# Mutating a minibinder against a DUF1659 domain-containing protein

The target is a DUF1659 domain-containing protein.

Target sequence: MDKLQLNNFTYNFNDGQVTSAQIGLYGNEAATGEYINASIRVNKDDLPADKTFMQVAMADMVTIARQKLAKDTAIKEAAAKTDNGADNQ

Starting binder sequence: DEPDADNRITIRFAGFTFTLFISKDMEPDPAVAEAVGFPERLRAKGDFDVNDPEDLRTLREAVRLLRALI

Predicted starting complex, target first:
């Protein structure tokens, strides 16, 4: 299965202002029918400091979304160890 | 109804369809969170049995695949 590719980009507006962006990433393996469809919301806090949504290029928004997804799906050695120590004792 | 989460991921893998919802404010499913090793709040839905260790292991493999392809 190849790297996930951009397949959707949407700005969300409230009162004429962008409040978030939704980035869709997709990959599939035709031979197996396996696939991944990931939807990532980029909020203001995810942007570079002092930048608005309109000041960040679309390609940079996609990079931010990939980085956010990677961070949010990281397997944490400390979290796994903490669960064993805290929950099992 | 589905949780409002920053990340919503659907994975078709090894005969299962997993849907993952990840947000820092979400109440986690402890068995799923332990199986995939996230400190972040995680819920998973799909055609898997949360009480079956083999299904949870398959979910962990699906998450590892996701990470490899980002």
């Amino acid at each position: 299965m190849d790297k996930l590719q951009l397949n959707n980009f949407t700005y969300n507006f409230n009162d004429g202002q962008v409040t978030s962006a939704q980035i869709g990433l997709y990959g599939n393996e035709a031979a197996t029918g396996e696939y991944i469809n990931a939807s990532i919301r980029v909020n203001k806090d995810d942007l570079p400091a002092d930048k608005t949504f309109m000041q960040v290029a679309m390609a940079d928004m996609v990079t931010i979304a990939r980085q956010k997804l990677a961070k949010d799906t990281a397997i944490k050695e400390a979290a796994a160890k903490t669960d064993n120590g805290a929950d099992n004792q | 109804d589905e949780p409002d989460a920053d990340n919503r991921i659907t994975i078709r893998f090894a005969g299962f369809t997993f849907t993952l919802f990840i947000s820092k404010d979400m109440e986690p499913d402890p068995a799923v969170a332990e199986a995939v090793g996230f400190p972040e709040r995680l819920r998973a839905k799909g055609d898997f049995d949360v009480n079956d260790p083999e299904d949870l292991r398959t979910l962990r493999e699906a998450v590892r695949l996701l990470r490899a392809l980002i």

All structures and binding effects described here are computed, not measured.

## Trial 1: F38V+E40D

In a binder loop, F38 rests against target T73, and E40 grazes target D72 and K76. Versus the baseline, here the starting design, F38V+E40D is predicted to bind about equally well and is not kept. Valine still reaches T73 and aspartate forms a salt bridge with K76, but binder P39 loses its contact with that lysine, possibly offsetting the gain.

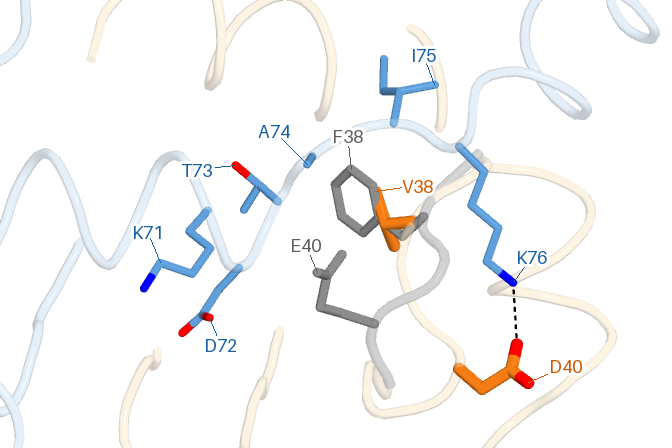
F38V+E40D beside target D72, T73 and K76, with old side chains gray, new ones orange and target residues blue. Each close-up shows one of several predicted models, with close polar atoms joined by dashes; the text follows the consensus of the predictions, so the two can differ.

## Trial 2: F38M+P39W+R67H

Binder F38 and P39 touch target T73 and K76, respectively. R67, in the binder's second helix, hydrogen-bonds to the target's A70 backbone and contacts T73 and A74. Set against the baseline, the variant is modelled as a roughly equivalent binder and is dropped. The replacements preserve most of these contacts, which may explain the tolerance.

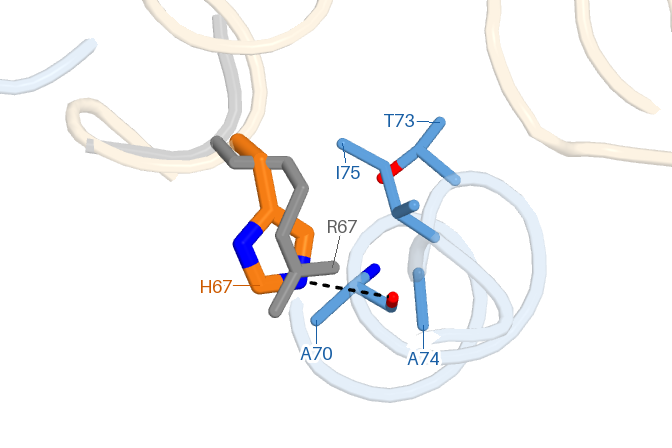
R67H beside target A70, T73, A74 and I75.

## Trial 3: K24Y+L69W

Binder loop residue K24 has no lasting target contact. Binder L69, in the second helix, lies against target M1, K3 and L4 and shares a backbone hydrogen bond with L4. The mutations leave predicted binding about the same, and the baseline stays.

Tryptophan keeps the bond and reaches target G27–E29 and E34–I36, while binder D6 loses its links to target N43 and K68. A broader local footprint apparently need not improve the whole interface.

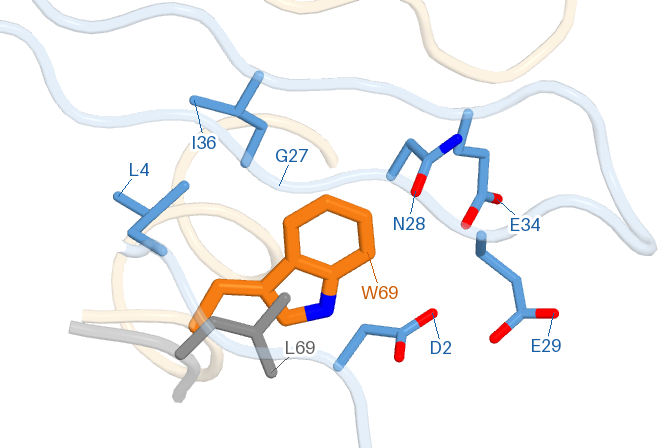
L69W among target L4, G27, N28, E29, E34 and I36.

## Trial 4: D6E+L69N

D6, in the binder's first strand, pairs with the target's R41 backbone, hydrogen-bonds to N43 and forms a salt bridge with K68. Binder L69 contacts the target's N-terminus. Versus the baseline, the variant is expected to bind comparably and is not adopted. Glutamate loses N43 but keeps the salt bridge. Both positions retain their backbone bonds, which may cushion the change of side chains.

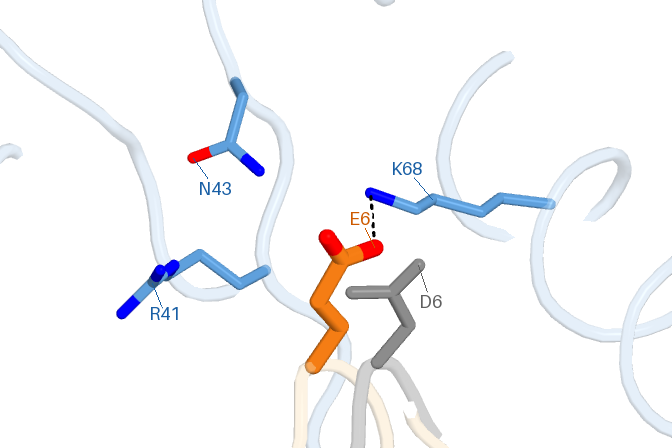
D6E beside target R41, N43 and K68.

## Trial 5: L66R+L69M

In the binder's second helix, L66 leans on target I36, and L69 on target M1, K3 and L4. Set against the baseline, the variant is a far weaker binder in the prediction and is discarded. Its placement on the target is too uncertain for contacts to be read. A charge beside hydrophobic I36 is a plausible cause, although neither mutation is tested alone.

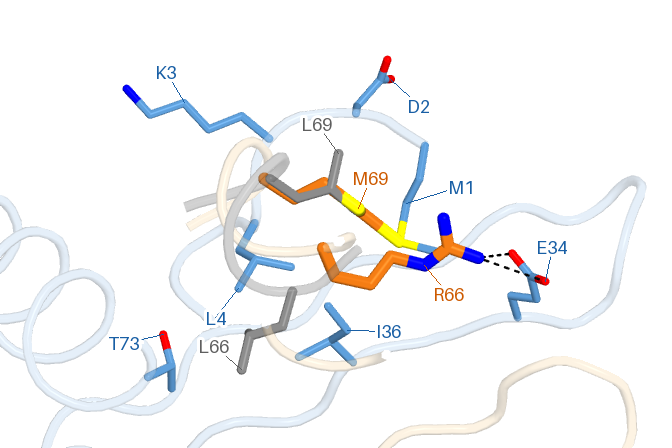
L66R+L69M with target M1–L4, E34, I36 and T73.

## Trial 6: D4H+F13I+I22F

Binder loop residue D4 forms a salt bridge with target R41. On the binder's strands, F13 grazes target E34 and I22 meets target D72. The mutations make predicted binding worse, so the baseline stands.

Histidine trades the salt bridge for a backbone hydrogen bond, while the other replacements contact the same partners as before. Binder T10 and R12 lose their packing against target Y35 and E34, respectively. The missing charge pair and looser strand packing may both contribute.

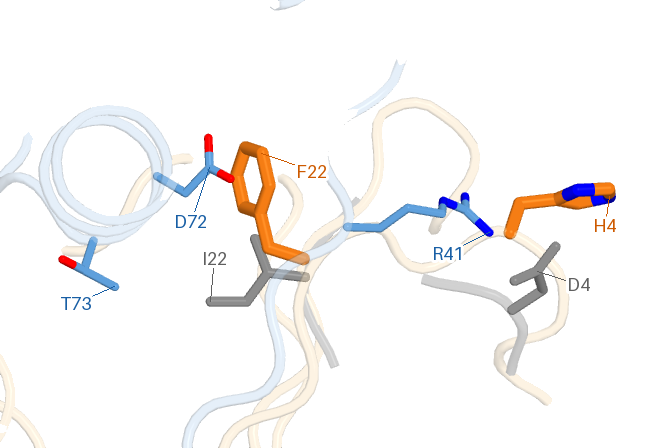
D4H+I22F with target R41, D72 and T73.

## Trial 7: F13I+A68G+L69F

Binder F13 lightly touches target E34, helical A68 has no stable target partner, and binder L69 meets the target's N-terminus. Versus the baseline, the variant is predicted to be much the weaker binder and is rejected.

The new phenylalanine reaches target D2, L4 and I36, but binder A14 and I70 lose backbone hydrogen bonds to target E34 and R66, respectively. Glycine may loosen the helix end, and F13I, present in both this and the previous variant, may disturb the strand.

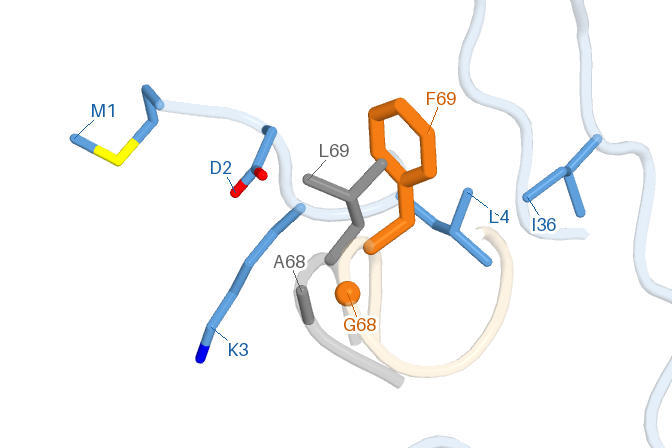
A68G+L69F near target M1–L4 and I36.

## Trial 8: N7L+F38Y+L69R

N7, in the binder's first strand, hydrogen-bonds to target D72. Binder F38 touches target T73, and binder L69 touches target M1, K3 and L4. Set against the baseline, the variant is modelled as a stronger binder and becomes the new baseline.

Leucine settles against target I40, K68 and L69, a largely nonpolar surface that plausibly suits it better than asparagine. Tyrosine hydrogen-bonds to the target backbone at D72 and T73, and arginine does so at M1 while keeping the L4 backbone bond. Any of the three could contribute.

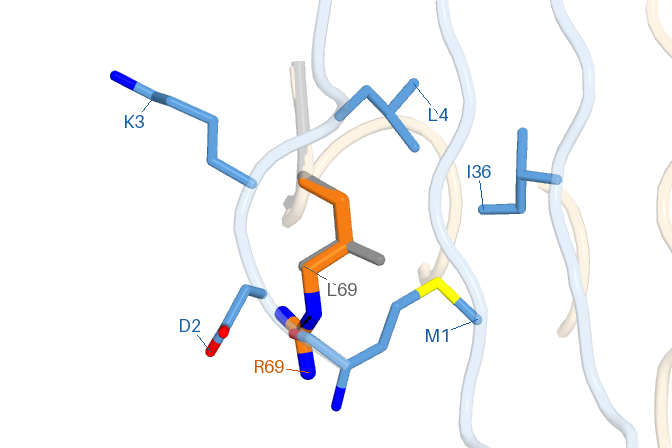
L69R beside target M1–L4 and I36.

## Trial 9: V36M+L66F+R69D

V36, in the binder's first helix, skims target I75. Binder L66 contacts target I36 and T73, and binder R69 bonds to the target backbone at M1 and L4. The mutations weaken computed binding and are not carried forward.

Methionine remains peripheral and phenylalanine adds contact with target L69, but binder L65 loses target I36. Aspartate, whose charged side chain cannot donate a hydrogen bond, gives up the bond to M1. Either loss could matter.

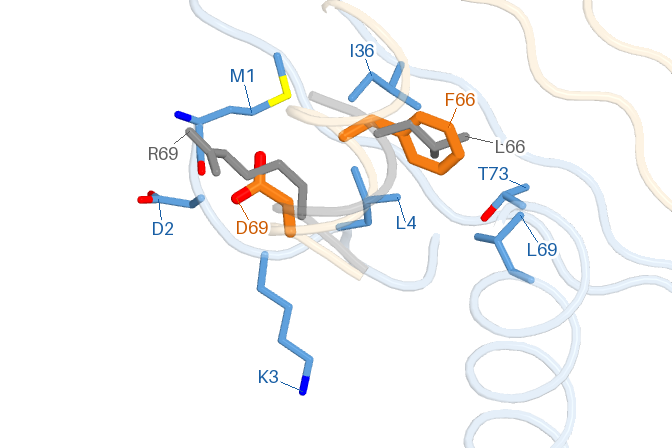
L66F+R69D with target M1–L4, I36, L69 and T73.

## Trial 10: P39W+L66R+R67I

Binder P39 now has no persistent target contact. Binder L66 touches target I36 and T73, while R67 hydrogen-bonds to target A70 and T73. Versus the baseline, the variant is expected to bind far more weakly and is dropped.

The binder shifts, tryptophan meets target I36, and binder positions 66 and 67 both disengage. This second setback involving L66R suggests that the site needs a nonpolar residue, though removing R67's hydrogen bonds may be as costly.

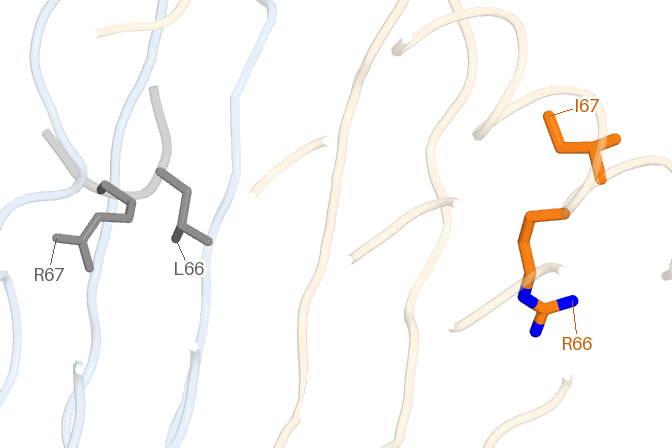
L66R+R67I, with the baseline binder superimposed on the variant and no target residue near enough to draw.

## Trial 11: R12H+R60V+R69H

Binder strand residue R12 lies against target E34 and Y35 and pairs with the Y35 backbone. In the second helix, R60 brushes target E77 and R69 bonds to target M1 and L4. Set against the baseline, the variant is a weaker predicted binder and is not kept.

The histidines preserve those hydrogen bonds, but H12 no longer touches E34. Binder A14 and G37 also lose backbone bonds to target E34 and K76, respectively, so the cost may be partly indirect.

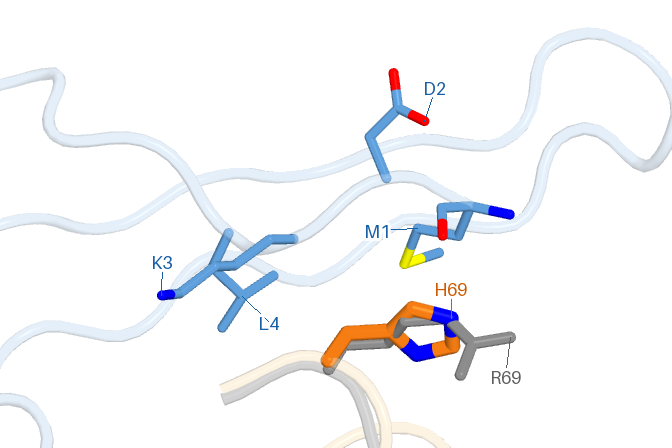
R69H beside target M1, D2, K3 and L4.

## Trial 12: E34R+Y38F+E40S

Binder E34, in the first helix, and loop residue E40 make no sustained target contact. Binder Y38 spans target D72–I75, bonding to the D72 and T73 backbone. The mutations make the design bind better in the prediction, and it becomes the baseline.

The restored phenylalanine touches only T73, but serine now supplies a hydrogen bond to the D72 backbone. Binder R34 stays off the interface. Removing two negative charges may also ease the approach to acidic D72, though the contributions cannot be separated.

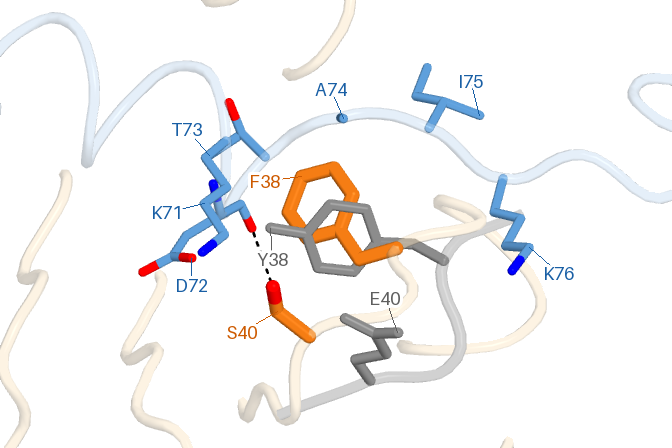
Y38F+E40S beside target K71–K76.

## Trial 13: D4E+G37Y+I70Q

Binder D4 forms a salt bridge with target R41, and loop residue G37 pairs with the target's K76 backbone. The binder's terminal I70 rests on target R66, L69 and A70, with a backbone bond to R66. Versus the baseline, the variant is computed to bind far more weakly and is rejected.

Glutamate keeps the salt bridge, but the binder moves, tyrosine finds no partner, and glutamine leaves R66 and bonds to target T73. The loop may need glycine's conformational freedom, and the terminus a nonpolar side chain.

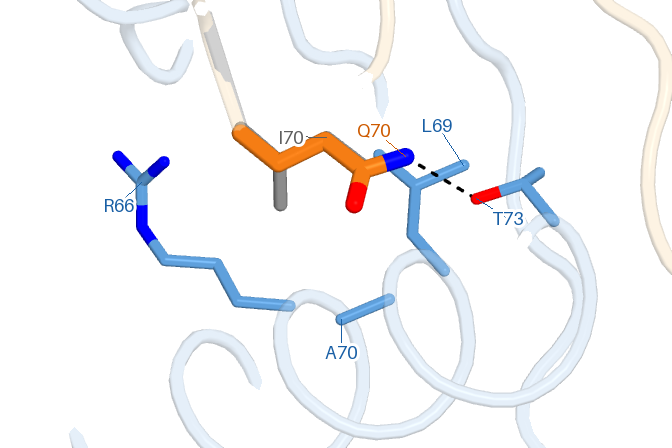
I70Q beside target R66, L69, A70 and T73.

## Trial 14: T10E+I11Y+L65K

Binder T10 pairs with the target's N37 backbone, while binder I11 and L65 converge on target I36 from strand and helix. Set against the baseline, the variant is modelled as a much weaker binder and is discarded.

Glutamate gains a hydrogen bond to target Y35, tyrosine still touches I36, and lysine leaves I36 for a salt bridge with target E34. The new polar links probably cannot repay the disruption of hydrophobic packing.

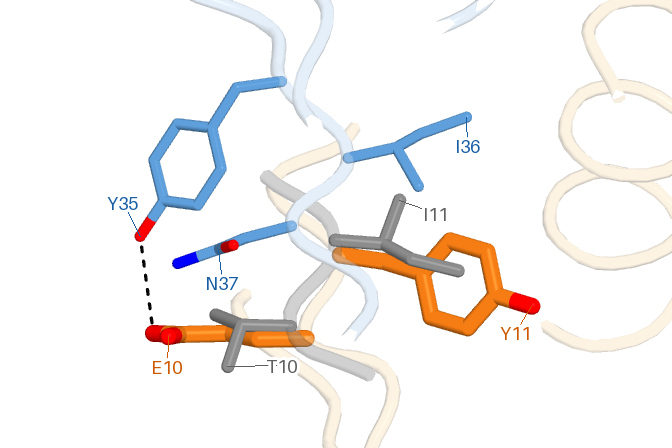
T10E+I11Y beside target Y35, I36 and N37.

## Trial 15: P3D+A33S

Neither P3, near the binder's N-terminus, nor A33, in its first helix, steadily touches the target. The mutations improve predicted binding and enter the baseline. Both new residues also stay off the interface. Binder D4 exchanges its salt bridge with target R41 for a backbone hydrogen bond, and I70 loses its packing against target R66. These contacts do not explain the gain.

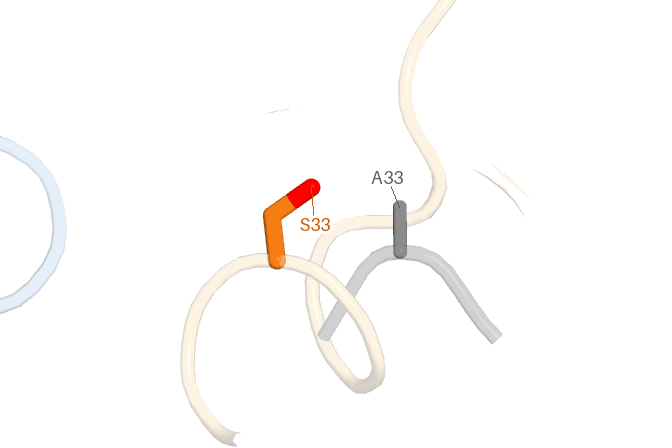
A33S, with no target residue near enough to draw.

## Trial 16: A5Y+S33T+F38S

Binder loop residue A5 grazes target R41, S33 has no regular target partner, and F38 rests on target T73. Versus the baseline, the variant is predicted to be far weaker and is not adopted.

Binder Y5 gains a backbone bond to R41 as D4 loses its own, and S38 leaves T73 to bond with the target's D72 backbone. Since valine, methionine and tyrosine are accommodated at position 38, serine may offer too little nonpolar surface, although the other mutations could share the blame.

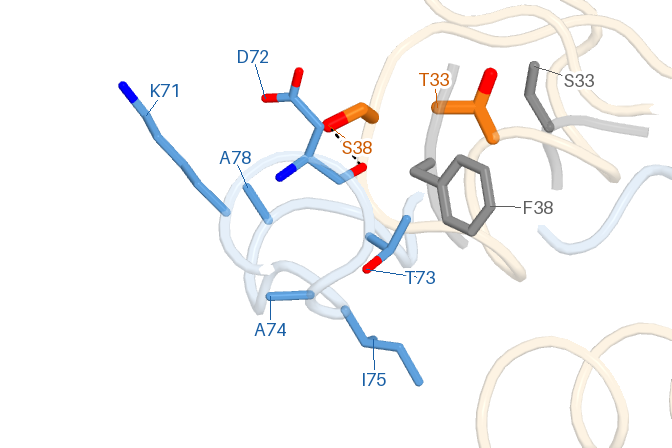
S33T+F38S with target K71–I75 and A78.

## The final design

The best design comes from trial 15 and is predicted to bind far better than the start, with a confidently modelled interface. It carries P3D+N7L+A33S+E34R+E40S+L69R.

Final binder sequence: DEDDADLRITIRFAGFTFTLFISKDMEPDPAVSRAVGFPSRLRAKGDFDVNDPEDLRTLREAVRLLRARI

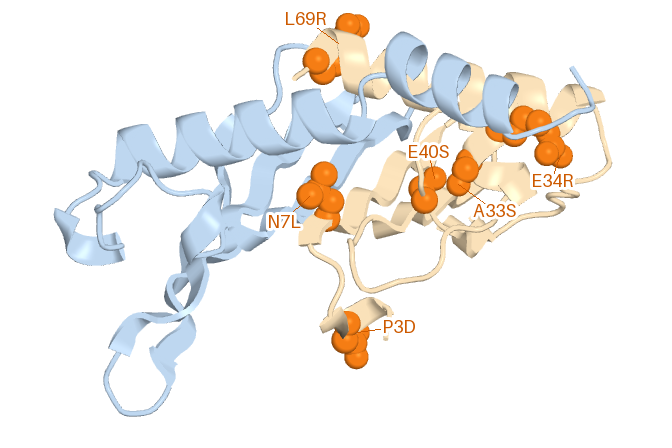
The final complex, with the target pale blue, the binder pale orange and side chains that differ from the start as orange spheres.

## What this target wants from a binder

The predictions favor a binder strand whose positions 6, 8, 10 and 12 pair with the target backbone at R41, S39, N37 and Y35. An acidic side chain at binder position 6 complements target R41 and K68. Nonpolar binder residues L7, I9 and I11 cover target I40, A38, I36 and L69.

Around the binder's second helix, the models favor nonpolar L65 and L66 against target I36, and I70 against target L69 and A70. Hydrogen-bond donors at binder positions 67 and 69 reach the target backbone at A70 and M1, though position 69 tolerates other chemistry. The binder loop facing target D72 and T73 does best with G37, a hydrophobic residue at 38 and a small polar one at 40.

Because mutations always come in groups, individual preferences remain inferences. Taken together, the predictions argue against charges at binder positions 65 and 66, bulk at 37, serine at 38, glycine at 68 and isoleucine at 13, and against gaining polar contacts at the expense of the hydrophobic packing around target I36.